Target, a bacterial HMA domain-containing protein: MIQVKTSAKCAGCVAKIAEQLHTFLTPEQWSIDLSSPDKLLTVKADVPAEKVVEAVRAAGFKAELL

Starting binder, a nanobody (VHH): DVQLVESGGGLVQPGGSLRLSCAASESISRIPLMAWYRQGPGEQRELVAVILRDGATDYADSVKGRFTISRDNAKNMVYLLMSNLRPEDTAVYYCNRISGSPWGQGTQVTVSS

The predicted pose of the binder on its target:
């Protein structure tokens, strides 16, 4: 399980991140909790953690691997 | 694979309202987000509204204050309530998991006097 702290603030931010993640993940393999202070992205897939971080940053948001 | 079927479109006058429905073939309660898109004549498909698993929503600037996306997990339905419709809202409307599923046939909304 990969966890990334993100700077996503809104549902539209999550949609942009989704566009990047769906190039290598299915919708069932990830989630973002906007109600949390960390806006935590959780990924349940056997992928490199750096690829997840890169996808969030490519969407235009800060990412910190936990 | 989740199948999504759009319905509820029609012909309405400017200022009118419609509610679009998106029926899912599987439970939507665990899907991180659902979205409505639209494609007008000769235009590219554009994101209109999104709703997250936790209920957070967002909208394209062109529809803010007029459209409301909602979901009913018990019925596996996502809705788009469209109010104060304008001719420029004329389009085929699609629901999707944002590049995460095949596009359906969509539902046509025509706003004309």
């Amino acid at each position: 399980m990969i966890q990334v702290k993100t700077s996503a603030k809104c549902a539209g931010c999550v949609a942009k991140i989704a566009e990047q993640l769906h190039t290598f993940l299915t919708p069932e393999q990830w989630s973002i909790d906007l109600s949390s202070p960390d806006k935590l992205l959780t990924v349940k897939a056997d992928v490199p953690a750096e690829k997840v971080v890169e996808a969030v940053r490519a969407a235009g948001f800060k990412a910190e691997l936990l | 694979d989740v199948q999504l079927v759009e319905s509820g479109g029609g012909l309405v006058q400017p200022g009118g309202s419609l509610r679009l429905s998106c029926a899912a073939s599987e439970s939507i309660s665990r899907i991180p987000l659902m979205a409505w898109y639209r494609q007008g004549p000769g235009e590219q498909r554009e994101l209109v509204a999104v709703i997250l698993r936790d209920g957070a929503t967002d909208y394209a600037d062109s529809v803010k204050g007029r459209f409301t996306i909602s979901r009913d997990n018990a019925k596996n339905m996502v809705y788009l309530l469209m109010s104060n419709l304008r001719p420029e809202d004329t389009a085929v409307y699609y629901c999707n998991r944002i590049s995460g599923s095949p596009w359906g046939q969509g539902t046509q909304v025509t706003v004309s006097s």

The site spans a helical face of the target, including Ala11, Ala15, Ala18 and His22, with the strand around Trp30 and the loop bearing Leu34 beside it. The binder meets it with all three CDR loops. Numbering runs sequentially along each chain, without an antibody scheme.

All structures here are computed, and each reported effect reflects a model's assessment of the interface rather than a measurement. Every mutant is built on and compared with the baseline, the best design so far, and substitutions are always in the binder.

## Mutant 1: positions 33 and 97

Leu33 to Trp with Arg97 to Ala is predicted to be very harmful. In the baseline, Leu33 in CDR1 rests on target Ala18 and Trp30, while Arg97 in CDR3 lies against target Pro27 and forms a salt bridge with Glu28. The mutant cannot be placed reliably, so crowding by the tryptophan and loss of the arginine's contacts both remain possible causes.

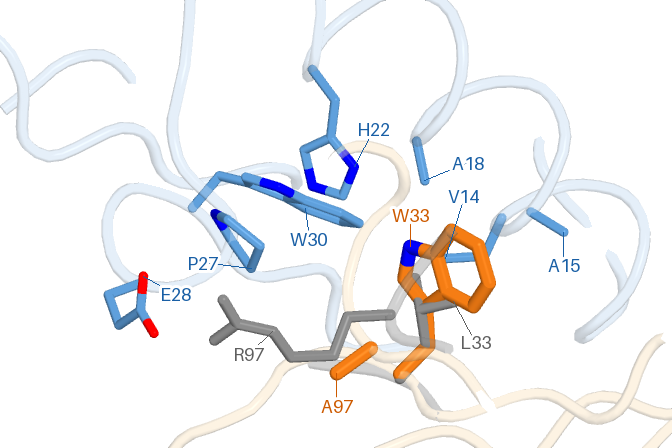
Leu33 to Trp and Arg97 to Ala, overlaid on the baseline pose near target Ala18, Pro27, Glu28 and Trp30, with old side chains gray, new ones orange and target residues blue. Throughout, dashed lines are the polar contacts of just the one model drawn; some don't hold up in repeat predictions, and the text doesn't count them.

## Mutant 2: positions 33 and 97

For Leu33 to Ala with Arg97 to Asp, the predicted effect is negative. Again the model finds no dependable binding mode. Alanine may leave the leucine's space unfilled, and aspartate could repel target Glu28, but the two cannot be separated.

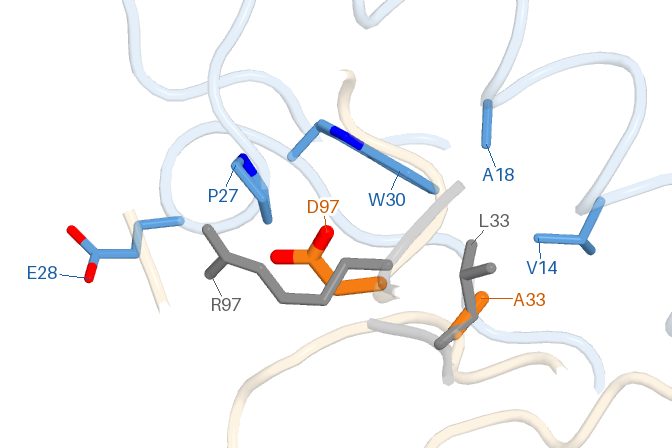
Leu33 to Ala and Arg97 to Asp, with target Ala18, Pro27, Glu28 and Trp30.

## Mutant 3: positions 56 and 98

Ala56 to Gly with Ile98 to Thr is predicted to be harmless. Position 56 in CDR2 only grazes the target either way. In CDR3, threonine keeps isoleucine's contact with target Ala15 and its backbone hydrogen bond to His22, adding another bond to His22 but leaving Glu19. Binder Tyr37 picks up that glutamate, while binder Pro32 loses its packing. Gains and losses seem to cancel, and the baseline stays.

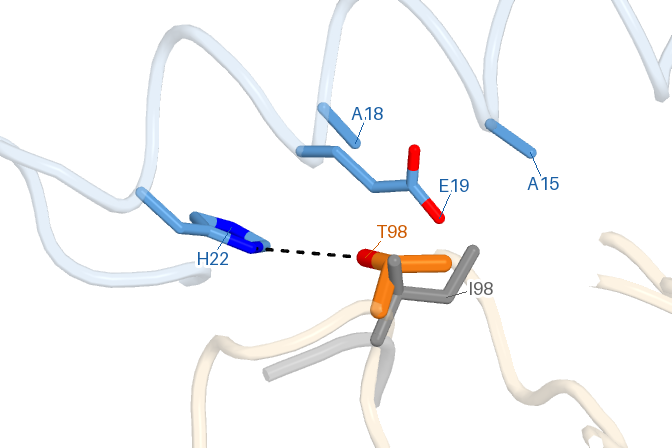
Ile98 to Thr, with target Ala15, Ala18, Glu19 and His22.

## Mutant 4: positions 54 and 97

Combining Asp54 to Leu with Arg97 to Tyr has a neutral predicted effect. Position 54 in CDR2 gives up a marginal contact with target Leu34. Tyrosine still covers target Pro27 but cannot form the salt bridge with Glu28, and nearby binder residues gain some packing. Neither substitution is kept, though the result suggests that the salt bridge is dispensable.

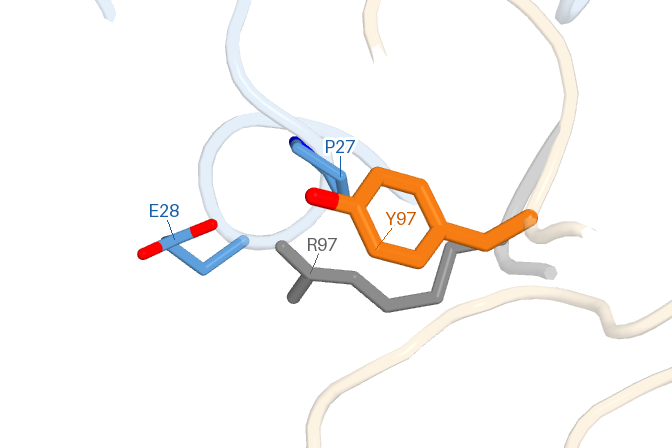
Arg97 to Tyr, with target Pro27 and Glu28.

## Mutant 5: position 30

Arg30 to Ser is predicted to be harmless and is not adopted. Neither side chain holds a contact with the target from this CDR1 position, which probably explains the indifference.

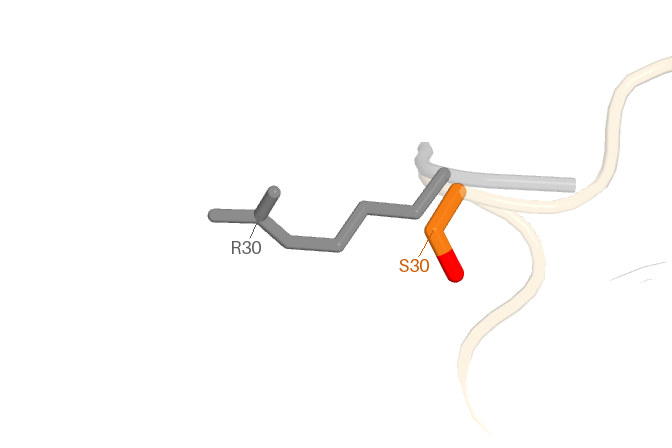
Arg30 to Ser, with no target residue near enough to draw.

## Mutant 6: position 32

Pro32 to Met is predicted to improve binding. The CDR1 proline sits on target Pro27 and Trp30. Methionine leaves Pro27, keeps Trp30 and extends to target Val14, Ser31 and Ile32. Its long, flexible, nonpolar side chain likely fills space between helix and strand that the compact ring cannot reach. This mutant becomes the baseline.

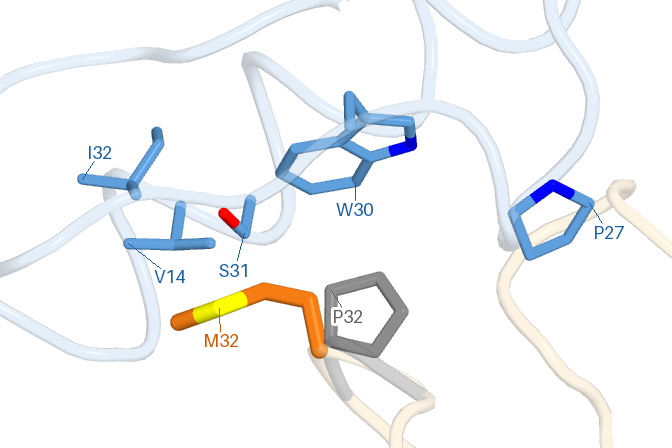
Pro32 to Met, with target Val14, Pro27, Trp30, Ser31 and Ile32.

## Mutant 7: position 31

Ile31 to Asn makes little predicted difference. The CDR1 isoleucine leans on target Glu28, whereas asparagine only brushes it and Pro27, and binder Leu33 slips off target Trp30. These losses appear tolerable, but the baseline keeps Ile31.

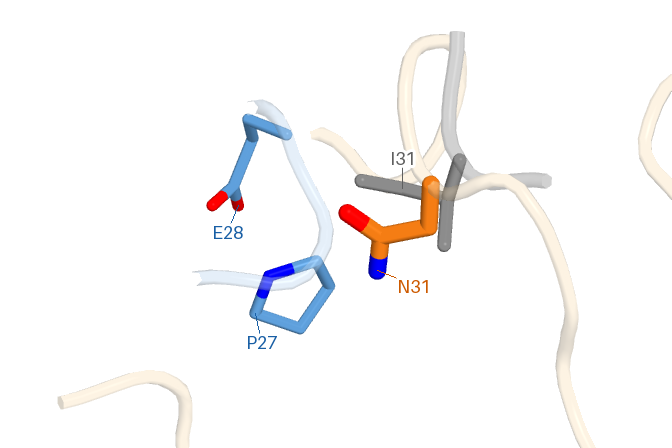
Ile31 to Asn, with target Pro27 and Glu28.

## Mutant 8: positions 57 and 97

With Thr57 to Phe and Arg97 to Ile, the predicted effect is strongly positive. Position 57 in CDR2 hardly reaches target Ala11 before or after. Ile97 retains arginine's packing on target Pro27 and its backbone hydrogen bond to His22, but drops the salt bridge.

A nonpolar side chain may suit the proline ring, yet the contacts do not explain so large a gain. Binder Glu26 now approaches the like-charged target Glu28, and binder Leu52, Asp58 and Ile98 each lose a contact. Neither substitution can be credited alone, and both enter the baseline.

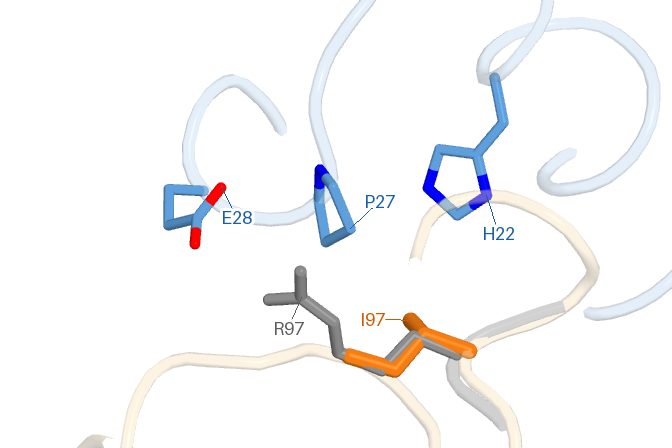
Arg97 to Ile, with target His22, Pro27 and Glu28.

## Mutant 9: position 52

Leu52 to Tyr is predicted to impair binding severely. Both side chains pack from CDR2 against target Ala11 and Val14, and tyrosine even adds a hydrogen bond to the Ala11 backbone. However, binder Val50 loses its hold on Ala11. The larger ring may prop the two surfaces apart, costing more than the bond returns. Leu52 stays.

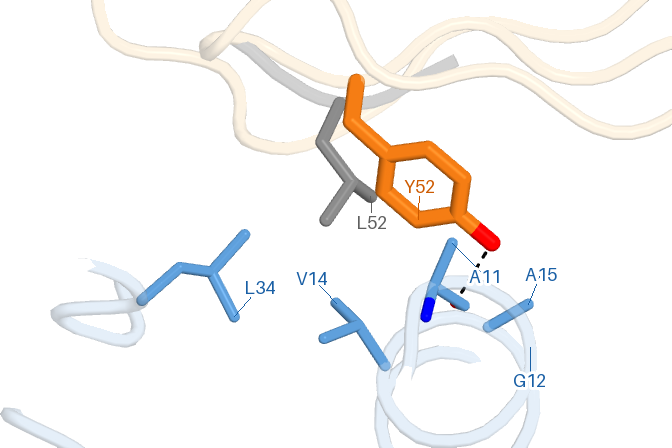
Leu52 to Tyr, with target Ala11, Gly12, Val14, Ala15 and Leu34.

## Mutant 10: position 100

Gly100 to Leu is predicted to be harmful, so the baseline is unchanged. Leucine turns the CDR3 glycine's faint contacts with target His22 and Pro27 into real packing, and other contacts also look favorable. They do not account for the decline. Perhaps the loop needs the backbone freedom of glycine.

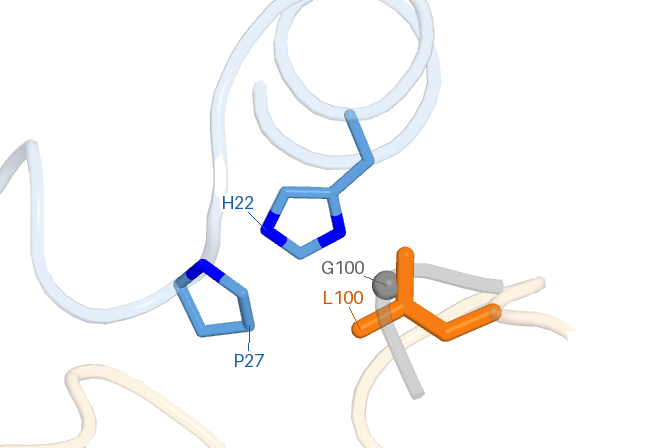
Gly100 to Leu, with target His22 and Pro27.

## Mutant 11: positions 31 and 58

The predicted effect of Ile31 to Val with Asp58 to Glu is negative. The shorter valine loses isoleucine's contacts with target Pro27 and Glu28. In CDR2, glutamate trades aspartate's packing on target Ala11 and Gly12 for a hydrogen bond to the Gly12 backbone. Binder Met32 also leaves target Ser31. Thinner packing overall is a plausible cause, and the pair is dropped.

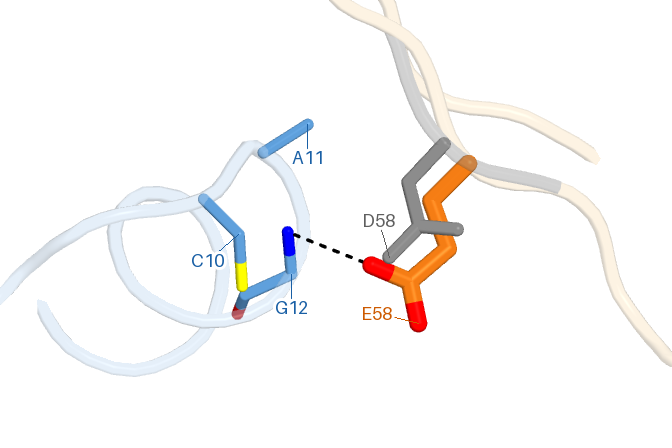
Asp58 to Glu, with target Cys10, Ala11 and Gly12.

## Mutant 12: positions 33 and 53

Leu33 to Tyr with Arg53 to Pro is predicted to impair binding greatly. In this baseline, Leu33 nestles among target Val14, Ala15, Ala18 and Trp30. Tyrosine loses both alanines, and binder Met32 comes away from Val14. Proline removes only a glancing contact with target Ser31, but could distort CDR2. A poorly fitting ring, a strained loop or both may be responsible, and neither substitution is kept.

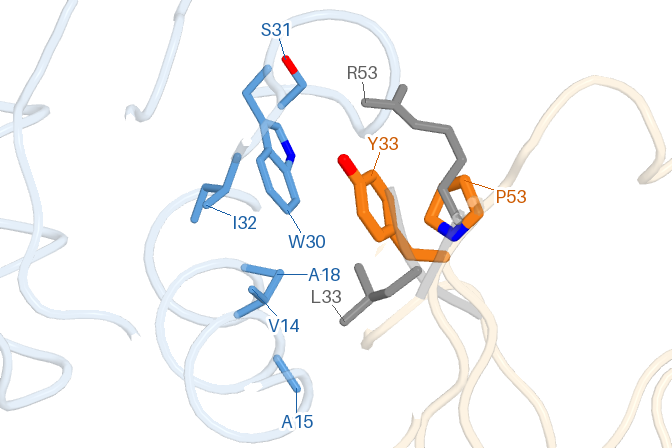
Leu33 to Tyr and Arg53 to Pro, with target Val14, Ala15, Ala18, Trp30 and Ser31.

## Mutant 13: positions 33 and 58

Pairing Leu33 to Phe with Asp58 to Lys has a strongly negative predicted effect. No trustworthy complex emerges to compare with the old packing at either position. Like the other aromatics at 33, phenylalanine may fit poorly between helix and strand, although the charge reversal beside target Ala11 and Gly12 could also contribute. The baseline stands.

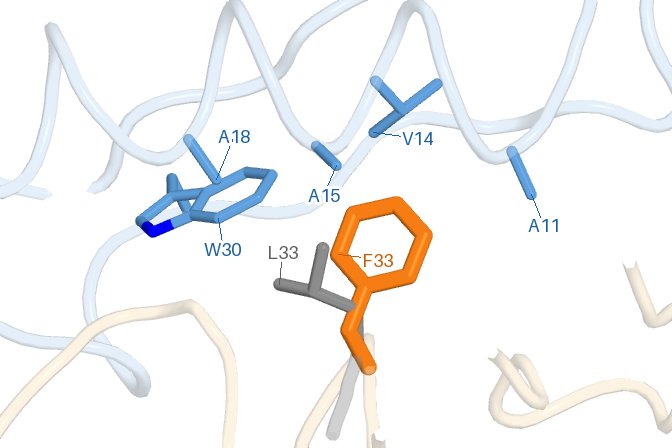
Leu33 to Phe, with target Val14, Ala15, Ala18 and Trp30.

## Mutant 14: positions 98 and 100

Ile98 to Trp with Gly100 to Phe is predicted to be very harmful. Tryptophan keeps isoleucine's packing on target Ala18 and Glu19 and adds packing and a hydrogen bond at Ala15, but loses the backbone bond to His22. Phenylalanine settles on target Thr26 and Pro27. Meanwhile, binder Ile31 and Leu33 both lose contacts, suggesting that the added CDR3 bulk displaces CDR1. The pair is discarded.

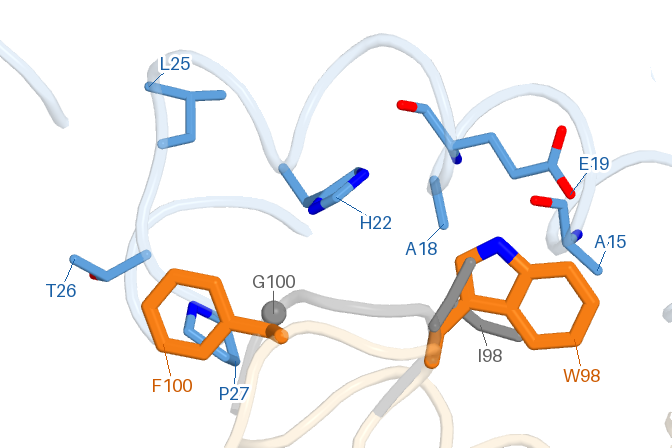
Ile98 to Trp and Gly100 to Phe, with target Ala15, Ala18, Glu19, His22, Thr26 and Pro27.

## Mutant 15: position 98

Ile98 to Gln is predicted to impair binding, and Ile98 remains. Glutamine preserves the contacts with target Ala18, Glu19 and His22, adding packing and a hydrogen bond at Ala15, so lost contacts are not the explanation. A long polar side chain may pay more to shed water and hold still than a compact, branched one such as isoleucine or threonine.

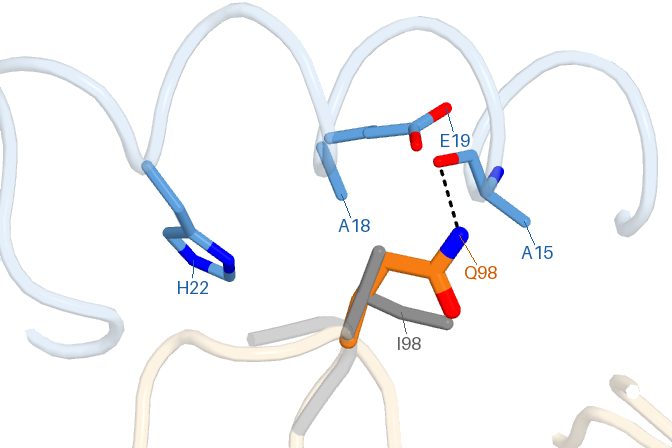
Ile98 to Gln, with target Ala15, Ala18, Glu19 and His22.

## Mutant 16: positions 56 and 58

Ala56 to Met with Asp58 to Met is predicted to be helpful. Where alanine only skims target Ala11, Met56 reaches target Cys10 and Leu34. Met58 keeps aspartate's contact with target Gly12, though both it and binder Val50 leave Ala11. New nonpolar packing and the removal of a charge from the interface could each help. Both methionines join the baseline.

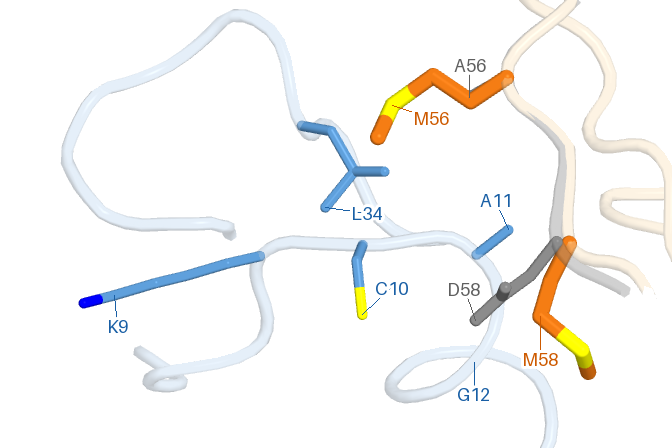
Ala56 to Met and Asp58 to Met, with target Cys10, Ala11, Gly12 and Leu34.

## Mutant 17: position 31

Ile31 to Leu is predicted to be harmless. The two isomers cover target Pro27 and Glu28 alike. Binder Val50 and Met58 gain contacts with target Ala15 and Ala11, respectively, without appreciable benefit, so Ile31 is retained.

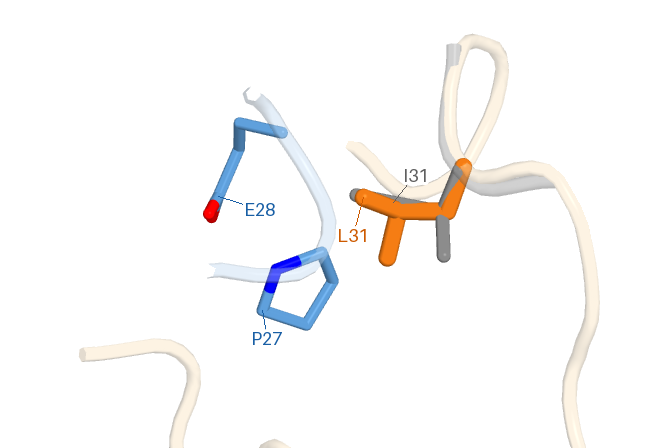
Ile31 to Leu, with target Pro27 and Glu28.

## What the target asks of a binder

The best design is mutant 16, carrying Pro32 to Met, Ala56 to Met, Thr57 to Phe, Asp58 to Met and Arg97 to Ile. Its interface is modelled with confidence, and it is predicted to bind far better than the starting nanobody.

Final sequence: DVQLVESGGGLVQPGGSLRLSCAASESISRIMLMAWYRQGPGEQRELVAVILRDGMFMYADSVKGRFTISRDNAKNMVYLLMSNLRPEDTAVYYCNIISGSPWGQGTQVTVSS

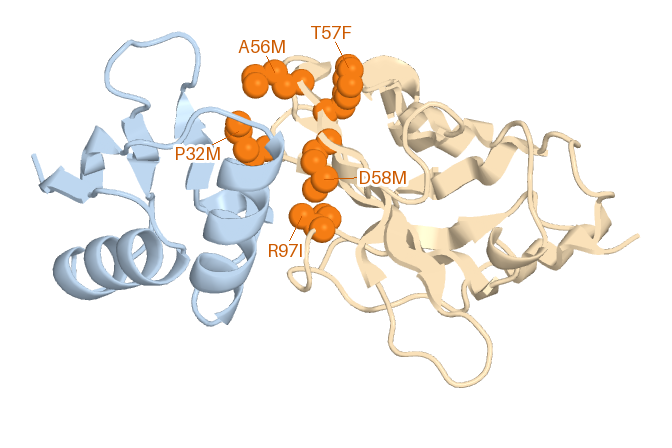
The final complex, with the target pale blue, the binder pale orange and side chains that differ from the start as orange spheres.

The predictions favor a largely nonpolar binding surface of flexible or branched side chains. In CDR1, Met32 and Leu33 cover the region around target Val14 and Trp30, with methionine's benefit shown on its own. In CDR2, Leu52 fits against target Ala11 and Val14, while Met56 and Met58, supported only as a pair, cover target Cys10, Gly12 and Leu34. In CDR3, Ile97 and Ile98 pack on target Pro27, Ala18 and Glu19 and bond to His22 through their backbones. Phe57 accompanies Ile97 with no clear role, and binder positions 30 and 31 tolerate some variation.

The predictions disfavor tyrosine at binder position 52, glutamine at 98 and bulk at 100. Replacing Leu33, especially with an aromatic, also looks risky, although it is never changed alone. A salt bridge to target Glu28 appears unnecessary, and an extra hydrogen bond is no guarantee of stronger predicted binding when the side chain that makes it fits less well.